The starting design was a 116-residue nanobody modelled against FK506-binding protein 1. Its CDR3 loop reached into a largely aromatic pocket on the target, while CDR1 and CDR2 rested along the rim.

Target sequence: MSEELPQIEIVQEGDNTTFAKPGDTVTIHYDGKLTNGKEFDSSRKRGKPFTCTVGVGQVIKGWDISLTNNYGKGGANLPKISKGTKAILTIPPNLAYGPRGIPPIIGPNETLVFEVELLGVNGQ

Starting nanobody sequence: QLQLVESGGGLVQAGGSMRLSCAASGTIFNHYMGWHRQAPGKQRELVAKIYGDETLYDDSVKGRFTISRDNTKNTVYLQMNSLKVEDTAVYYCAAVKFLKPRESYWGQGTQVTVSS

Predicted starting complex, target first:
């Protein structure tokens, strides 16, 4: 089984104490772009933070891995994301929508780039 | 949970037009919305999909059907022109939330009958 991981670039450190684990609910602002710079989604433009449960396959696998630090297992060059963190996530297609994509917006084998801000963790 | 209710179906003569509406119980801004149809004895098939300004149509309806959305009313529309007898089916509205691809929601359907 491939152990491909997302790339995480920390832009602004968070509190470095509040981390999500599998089963936790998180609140996030994000801006999603293709590698050509085309924006496909933005919680900021919708004016409402996005809420999801992480580590359980409710969202794309790249988000599960990034937000839970690989389900608590960590990984080489995989920074942790704490409450307050702003980060850039680069998610390869096998951790996103794969060869099928979600046409018409996301084509086959697209790498996705998310600018994220972790706003809160419900403590689950 | 998102609830979807279709309306606007009925009986129409071949060559005629009809507009279907799909009202959602909540925001659809971050959903891929679509119309599917199921003719008697056949499998359900995709008719059209929309996300933001991007649309996709089955070849059998290109140039005749137009999908659109009004995010302020949480409503998706299907404008059907130049209707053919083979367009007769129950038409279903569907929603798939972006980033939650295993969550899909379906309406109960609206009957469209095209008579010759």
């Amino acid at each position: 089984m491939s152990e491909e991981l997302p790339q995480i670039e920390i832009v602004q450190e968070g509190d470095n104490t509040t981390f999500a684990k599998p089963g936790d609910t998180v609140t996030i602002h994000y801006d999603g772009k293709l590698t050509n710079g085309k924006e496909f989604d933005s919680s900021r433009k919708r004016g409402k933070p996005f809420t999801c449960t992480v580590g359980v396959g409710q969202v794309i696998k790249g988000w599960d891995i990034s937000l839970t630090n690989n389900y608590g297992k960590g990984g080489a060059n995989l920074p942790k994301i704490s409450k307050g963190t702003k980060a850039i996530l680069t998610i390869p297609p096998n951790l996103a929508y794969g060869p099928r994509g979600i046409p018409p917006i996301i084509g086959p084998n697209e790498t996705l780039v998310f600018e994220v801000e972790l706003l809160g963790v419900n403590g689950q | 949970q998102l609830q979807l209710v279709e309306s606007g179906g009925g009986l129409v003569q071949a060559g005629g037009s009809m507009r279907l509406s799909c009202a959602a119980s909540g925001t659809i801004f971050n959903h891929y919305m679509g119309w599917h149809r199921q003719a008697p004895g056949k499998q359900r098939e995709l008719v059209a999909k929309i996300y933001g300004d991007e649309t996709l149509y089955d070849d059998s309806v290109k140039g005749r059907f137009t999908i659109s959305r009004d995010n302020t009313k949480n409503t998706v529309y299907l404008q059907m022109n130049s209707l053919k007898v083979e367009d007769t089916a129950v038409y279903y509205c569907a929603a798939v939330k972006f980033l939650k691809p295993r969550e899909s929601y379906w309406g109960q359907g609206t009957q469209v009958t095209v008579s010759s």

Residues are numbered sequentially along each chain, not by an antibody scheme. All structures and binding effects described here were computed, and none was measured experimentally. Each mutant was built on and compared with the reference, the best design up to that point, which was initially the starting nanobody.

K97M/L99R changed two CDR3 residues. Lys97 had only grazed target Phe50, whereas Leu99 had sat among target Tyr30, Phe50, Ile60, Trp63 and Phe114. The pair lowered predicted affinity, and the mutant could not be placed confidently on the target. Burying a charged arginine in a hydrophobic pocket was a plausible cause, although the substitutions were not tested separately.

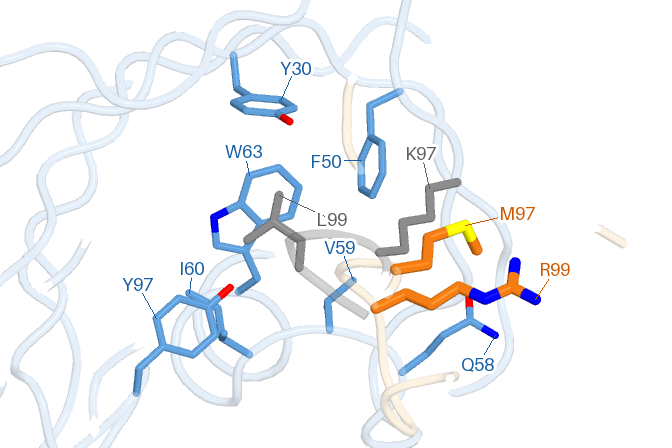
K97M/L99R laid onto the reference pose near target Tyr30, Phe50 and Trp63, with old side chains in gray, new ones in orange and target residues in blue. These views use one predicted model apiece and draw its polar contacts as dashes; some don't hold up in repeat predictions, and the text doesn't count them.

F98I replaced a CDR3 ring that had lain against target Phe40, Asp41 and Ile106. This mutant's predicted binding was on par with that of the reference. Ile98 still touched target Ile106, and its backbone formed a hydrogen bond with target Tyr97, suggesting that the ring was dispensable. The substitution was not carried forward.

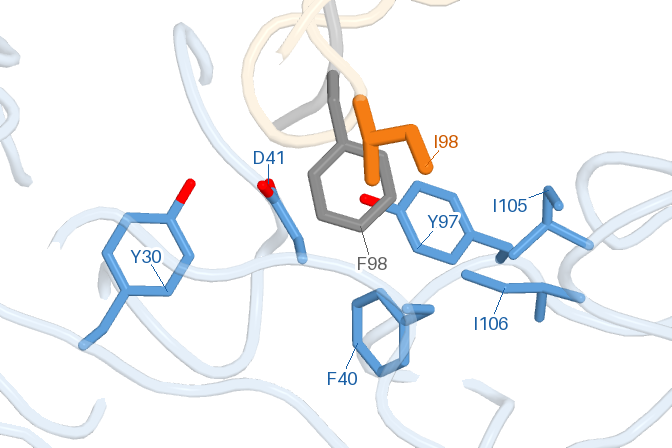
F98I beside target Phe40, Asp41, Tyr97 and Ile106.

F29M/F98V shortened the same CDR3 side chain and replaced Phe29 of CDR1, which had rested on target Arg46. With both in place, computed binding was about the same, and the reference was kept. Met29 made no lasting contact, but the Val98 backbone hydrogen-bonded to target Tyr97, and binder Tyr32 gained a hydrogen bond to the backbone of target Ile102. These bonds may have offset the lost packing.

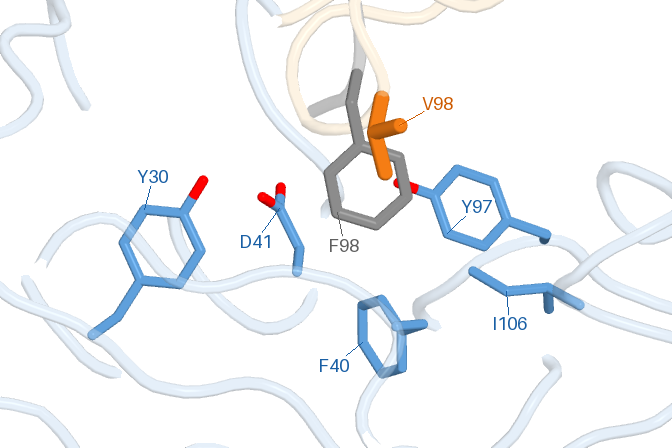
F98V with target Phe40, Asp41, Tyr97 and Ile106.

F98L/E103D altered binder Phe98, next to target Phe40, Asp41 and Ile106, and binder Glu103, which had only brushed target Gln58. The complex showed unchanged predicted binding, and neither substitution was retained. Leu98 met target Ile102 and Ile105 and made the backbone hydrogen bond to target Tyr97, while Asp103 stayed peripheral. Binder Tyr51 and Leu56 picked up contacts with target Phe40 and Pro103, respectively. Position 98 appeared to accept several hydrophobic shapes.

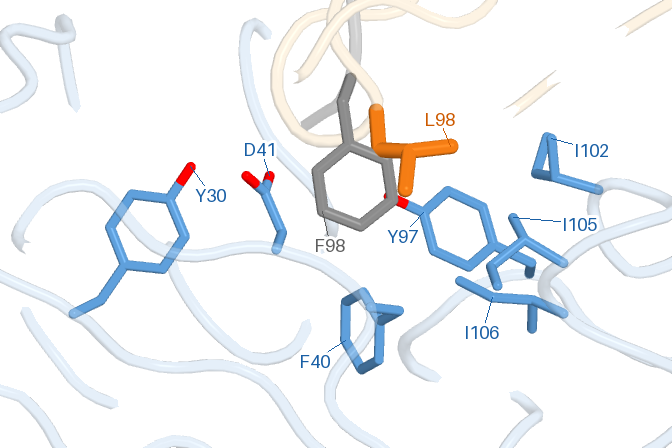
F98L among target Phe40, Tyr97, Ile102 and Ile105.

F29D put an acidic residue in place of the CDR1 ring that had leaned on target Arg46. It left the nanobody an equally good binder in the prediction and was not adopted. Asp29 hardly reached the arginine, so the opposite charges formed no salt bridge here, and the ring seemed to have contributed little.

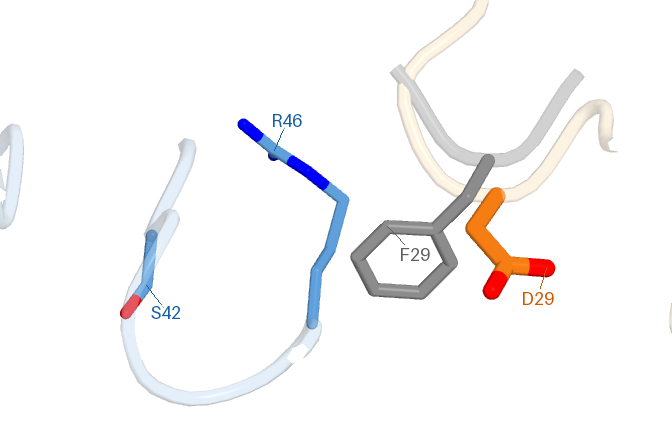
F29D near target Ser42 and Arg46.

L99G/K100S removed the binder's pocket leucine and shortened Lys100, which had lain along target Phe50, Cys52 and Gln58 and hydrogen-bonded to that glutamine. The substitutions reduced computed affinity, and no reliable pose emerged. Glycine would leave the pocket unfilled and loosen the loop, while serine would lack the reach of lysine. Either could have contributed.

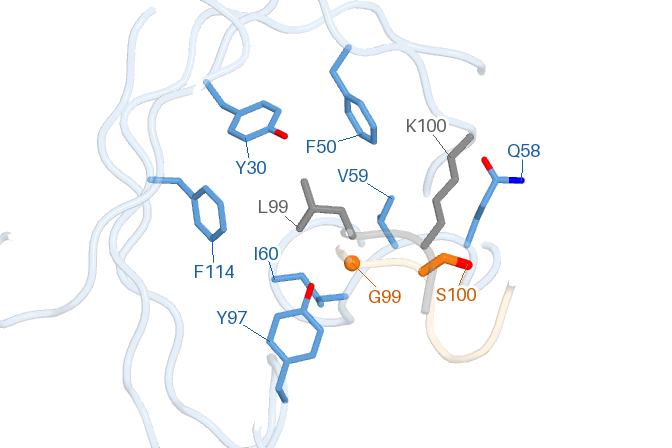
L99G/K100S laid onto the reference pose, with target Tyr30, Phe50, Gln58 and Ile60.

L99M/E103T exchanged the leucine in the target's aromatic pocket and the binder glutamate at the edge of target Gln58. Binding of this mutant was predicted to be weaker than that of the reference, and its placement was uncertain. Methionine is hydrophobic but unbranched and more flexible, so it may have fitted less well than leucine. An effect of binder Thr103 could not be excluded.

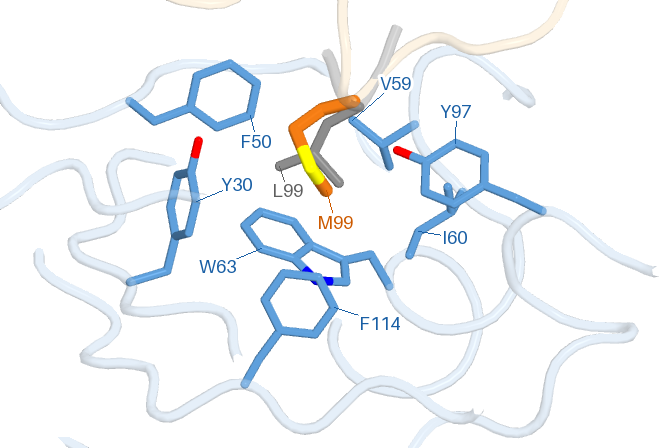
L99M among target Tyr30, Phe50, Ile60, Trp63 and Phe114.

T55W/F98R changed Thr55 of CDR2, in marginal contact with target Pro104, and Phe98 of CDR3, which had touched target Phe40, Asp41 and Ile106. With these substitutions, modelled binding was weaker than for the reference, and no dependable contacts could be assigned. Despite the nearby aspartate, arginine may have been poorly suited to a mostly nonpolar site, or the bulky tryptophan may have crowded the rim.

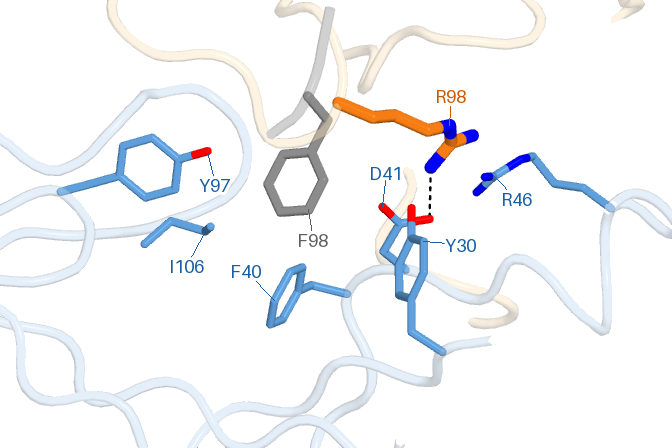
F98R with target Phe40, Asp41, Arg46 and Ile106.

E54D/F98I combined isoleucine at binder position 98 with a shorter acid in CDR2, where Glu54 had formed a salt bridge with target Lys38 and touched target Pro104 and Ile105. The complex showed no change in predicted binding, so the reference stood. Asp54 kept the bridge and the proline contact, and Ile98 lay against target Phe40 and Tyr97, with a backbone hydrogen bond to the latter. Binder Tyr32 also reached target Pro104, and binder Glu103 hydrogen-bonded to target Gln58. Either acid seemed adequate at position 54.

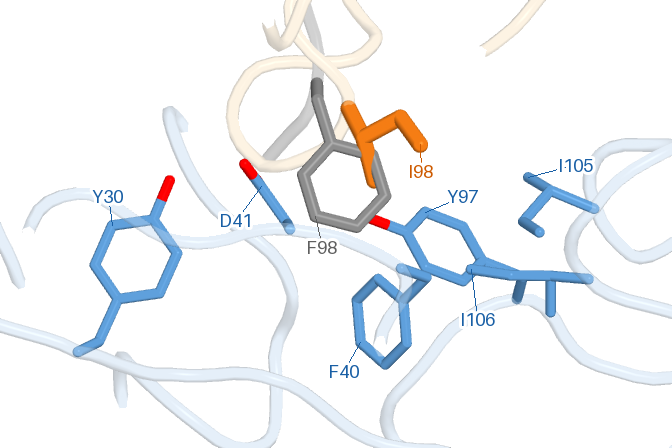
F98I near target Phe40, Tyr97, Ile105 and Ile106.

Y51R/L99Y replaced the pocket leucine and Tyr51 of CDR2, which had hydrogen-bonded to target Asp41 and the backbone of target Phe40 while resting on target Ile105. The pair left the nanobody a weaker predicted binder, without a well-defined pose. Tyrosine may have been too large or polar for the pocket, and arginine may have failed to reproduce the CDR2 contacts.

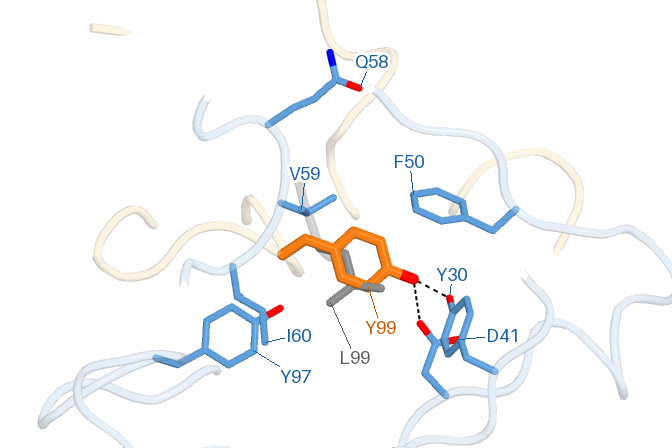
L99Y with target Tyr30, Asp41, Phe50 and Ile60.

Y51F/R102Q removed the hydroxyl of binder Tyr51, the hydrogen-bonding partner of target Phe40 and Asp41, and replaced binder Arg102, which had bonded to the backbone of target Gly57. Together they lowered predicted affinity, and the binding mode was left unresolved. Loss of polar contacts at two separate places was a reasonable explanation, but the cost could not be divided between them.

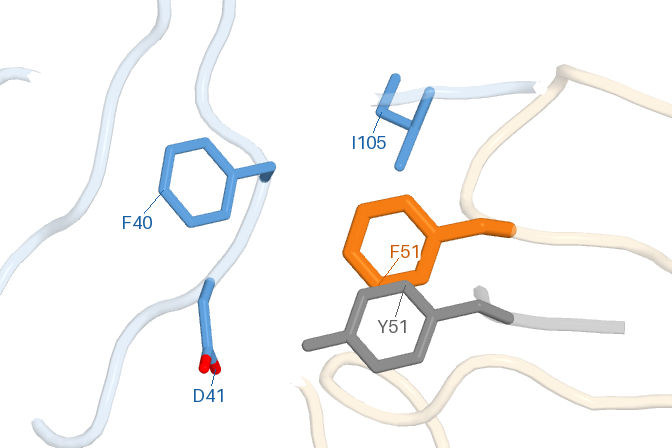
Y51F beside target Phe40, Asp41 and Ile105.

F29D/Y32I replaced two CDR1 rings, which had contacted target Arg46 and Ile102, respectively. This mutant's predicted binding was stronger than that of the reference, and it became the new reference. Asp29 and Ile32 kept the same partners, while binder Tyr51 gained contact with target Pro104 and binder Leu56 with target Pro103. Because F29D alone had been neutral, the gain probably came from Y32I, by itself or together with Asp29. A smaller hydrophobic side chain may have let CDR2 settle against this target loop.

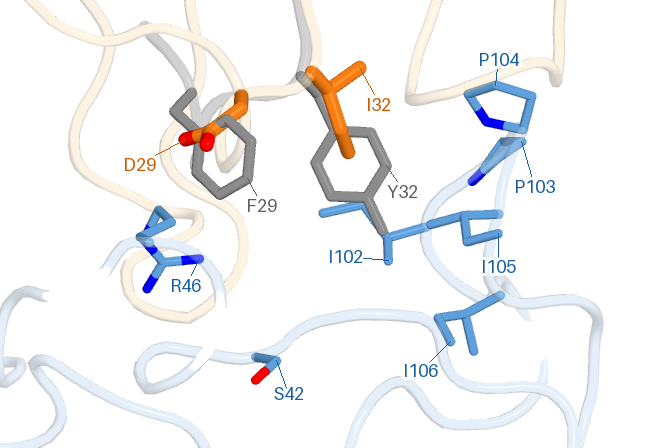
F29D/Y32I with target Arg46 and the target loop from Ile102 to Ile106.

L99G deleted the binder side chain that, in the new reference, touched target Tyr30, Phe50, Trp63 and Phe114. With glycine in place, computed binding was far weaker, and no convincing pose was obtained. As a single substitution, this isolated the importance of Leu99, most likely as an anchor that buried nonpolar surface in the pocket.

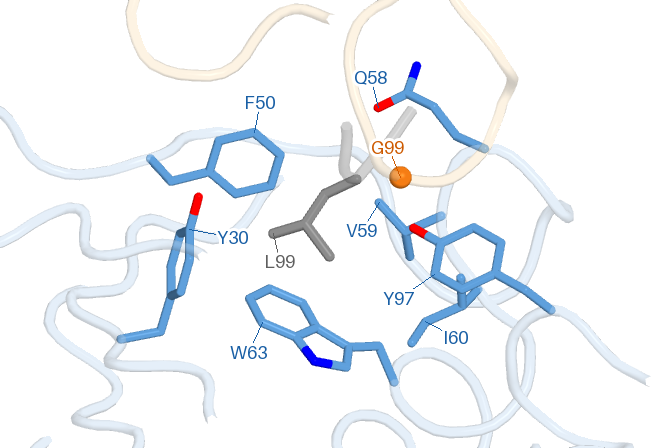
L99G laid onto the reference pose, with target Tyr30, Phe50, Ile60 and Trp63.

F98I/R102I changed two CDR3 positions. Phe98 now lay among target Phe40, Tyr97, Ile102, Ile105 and Ile106, with a backbone hydrogen bond to the tyrosine, and binder Arg102 still bonded to the backbone of target Gly57. Following the substitutions, the complex showed improved predicted binding, and both were carried forward. Ile98 kept the backbone bond and touched target Asp41, Ile102 and Ile106, whereas the binder's new Ile102 only skimmed target Gly57 and Gln58. The earlier neutrality of F98I hinted at a role for R102I, but the background had changed, and the contacts did not explain the gain.

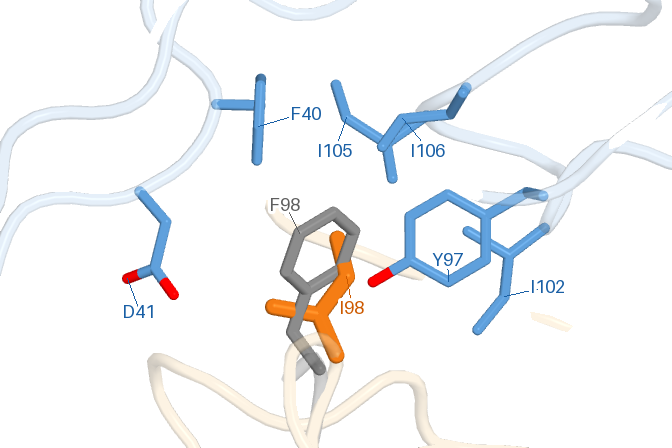
F98I among target Asp41, Tyr97, Ile102 and Ile106.

E54F replaced the CDR2 glutamate that had paired with target Lys38 and touched target Pro104. It made the nanobody a weaker binder in the prediction. Phe54 lay against target Lys38, Pro104 and Ile105, but this packing apparently did not make up for the salt bridge, which aspartate had been able to preserve.

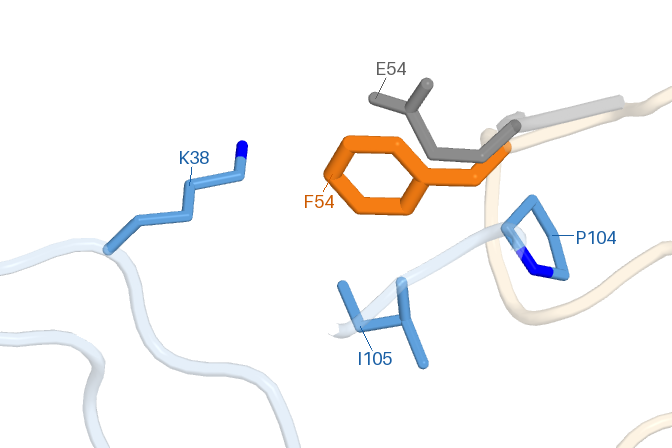
E54F beside target Lys38, Pro104 and Ile105.

L99W introduced an indole where the binder's leucine had met target Tyr30, Phe50, Trp63 and Phe114. It sharply lowered predicted affinity, and the mutant could not be positioned with confidence. The pocket probably lacked room for so large and rigid a side chain, even though its lining was itself aromatic.

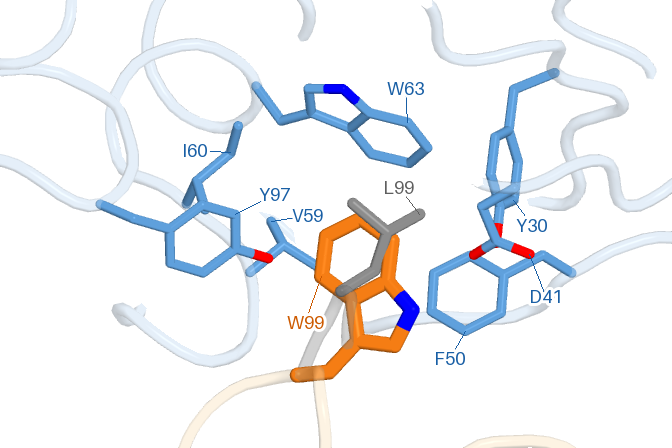
L99W with target Tyr30, Phe50, Ile60 and Trp63.

H31Y/I102P changed binder His31, which had no persistent target contact, and binder Ile102, at the fringe of target Gly57 and Gln58. Binding of this mutant was computed to be far weaker than that of the reference. Neither new residue engaged the target steadily, so direct contacts did not account for the loss. Proline restricts the backbone and lacks an amide hydrogen, and it may have distorted CDR3, although this pair alone could not establish that.

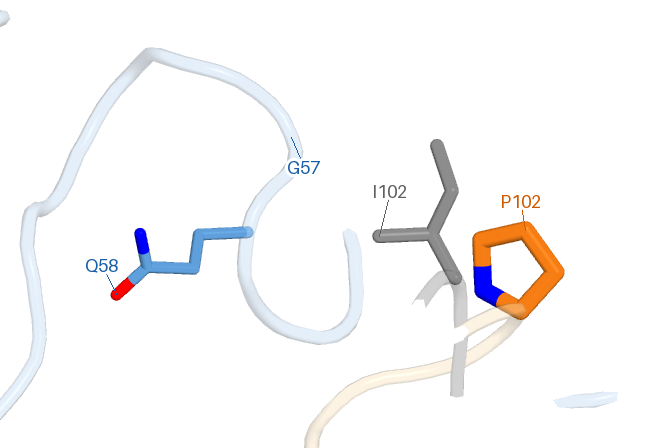
Binder substitution I102P near target Gly57 and Gln58.

K97H replaced the CDR3 lysine that had only grazed target Phe50. With histidine in place, predicted binding was stronger, and the mutant became the reference. His97 packed against target Phe50, binder Leu99 formed a backbone-to-backbone hydrogen bond with target Ile60, and binder Pro101 contacted that same isoleucine. Binder Asp29 also gained a salt bridge with target Arg46, while binder Lys100 lost its hydrogen bond to target Gln58. A compact, mostly neutral ring may have suited the phenylalanine better than a long charged chain, helping the loop to seat.

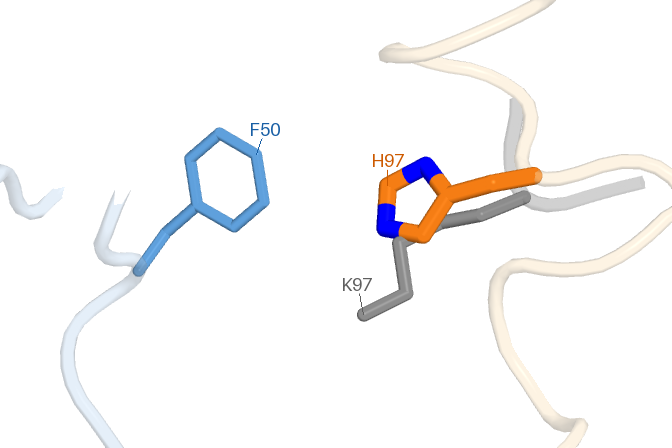
K97H beside target Phe50.

H31Y/E54D altered binder His31, still without a steady partner, and binder Glu54, which contacted target Lys38 and Pro104. The complex showed unchanged predicted binding, and neither substitution was kept. Tyr31 remained unengaged and Asp54 preserved both the salt bridge and the proline contact, although binder Asp29 lost its bridge to target Arg46. The tolerance of H31Y here pointed to proline as the likelier cause of the loss with H31Y/I102P.

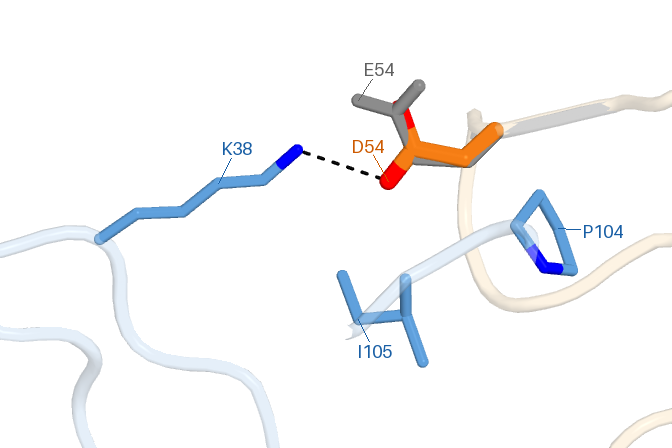
E54D with target Lys38, Pro104 and Ile105.

The best design overall carried F29D/Y32I/K97H/F98I/R102I. Its predicted binding was far better than that of the starting nanobody, and its interface was modelled with moderate confidence.

Final nanobody sequence: QLQLVESGGGLVQAGGSMRLSCAASGTIDNHIMGWHRQAPGKQRELVAKIYGDETLYDDSVKGRFTISRDNTKNTVYLQMNSLKVEDTAVYYCAAVHILKPIESYWGQGTQVTVSS

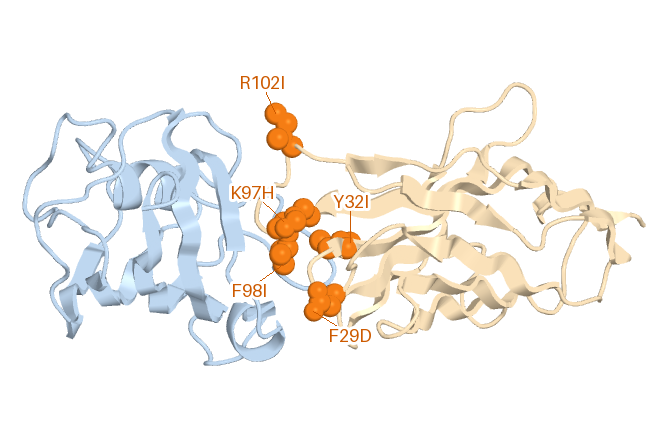
The whole final complex, with the target in pale blue, the binder in pale orange and the side chains that differ from the start as orange spheres.

Against this target, the predictions most consistently favored leucine at binder position 99, in the pocket formed by target Tyr30, Phe50, Trp63 and Phe114. Around that anchor, they favored histidine at 97 against target Phe50 and a hydrophobic residue at 98 with its backbone bonded to target Tyr97. Isoleucine held that position in the best design, although phenylalanine, leucine and valine were also tolerated. On the rim, the preferred binder had isoleucine at 32 against target Ile102 and an acid of either length at 54 to pair with target Lys38. It also kept Tyr51 bonded to the backbone of target Phe40, although that tyrosine was only tested in double mutants. Binder position 29 was permissive, and position 102 did not need its arginine.

The predictions argued most strongly against emptying the pocket with glycine or overfilling it with tryptophan, and they also disfavored trading the salt bridge at 54 for aromatic packing. Proline at binder position 102 was probably harmful. Arginine at 98 and arginine, methionine or tyrosine at 99 appeared only in weaker predicted binders, though always alongside a second substitution.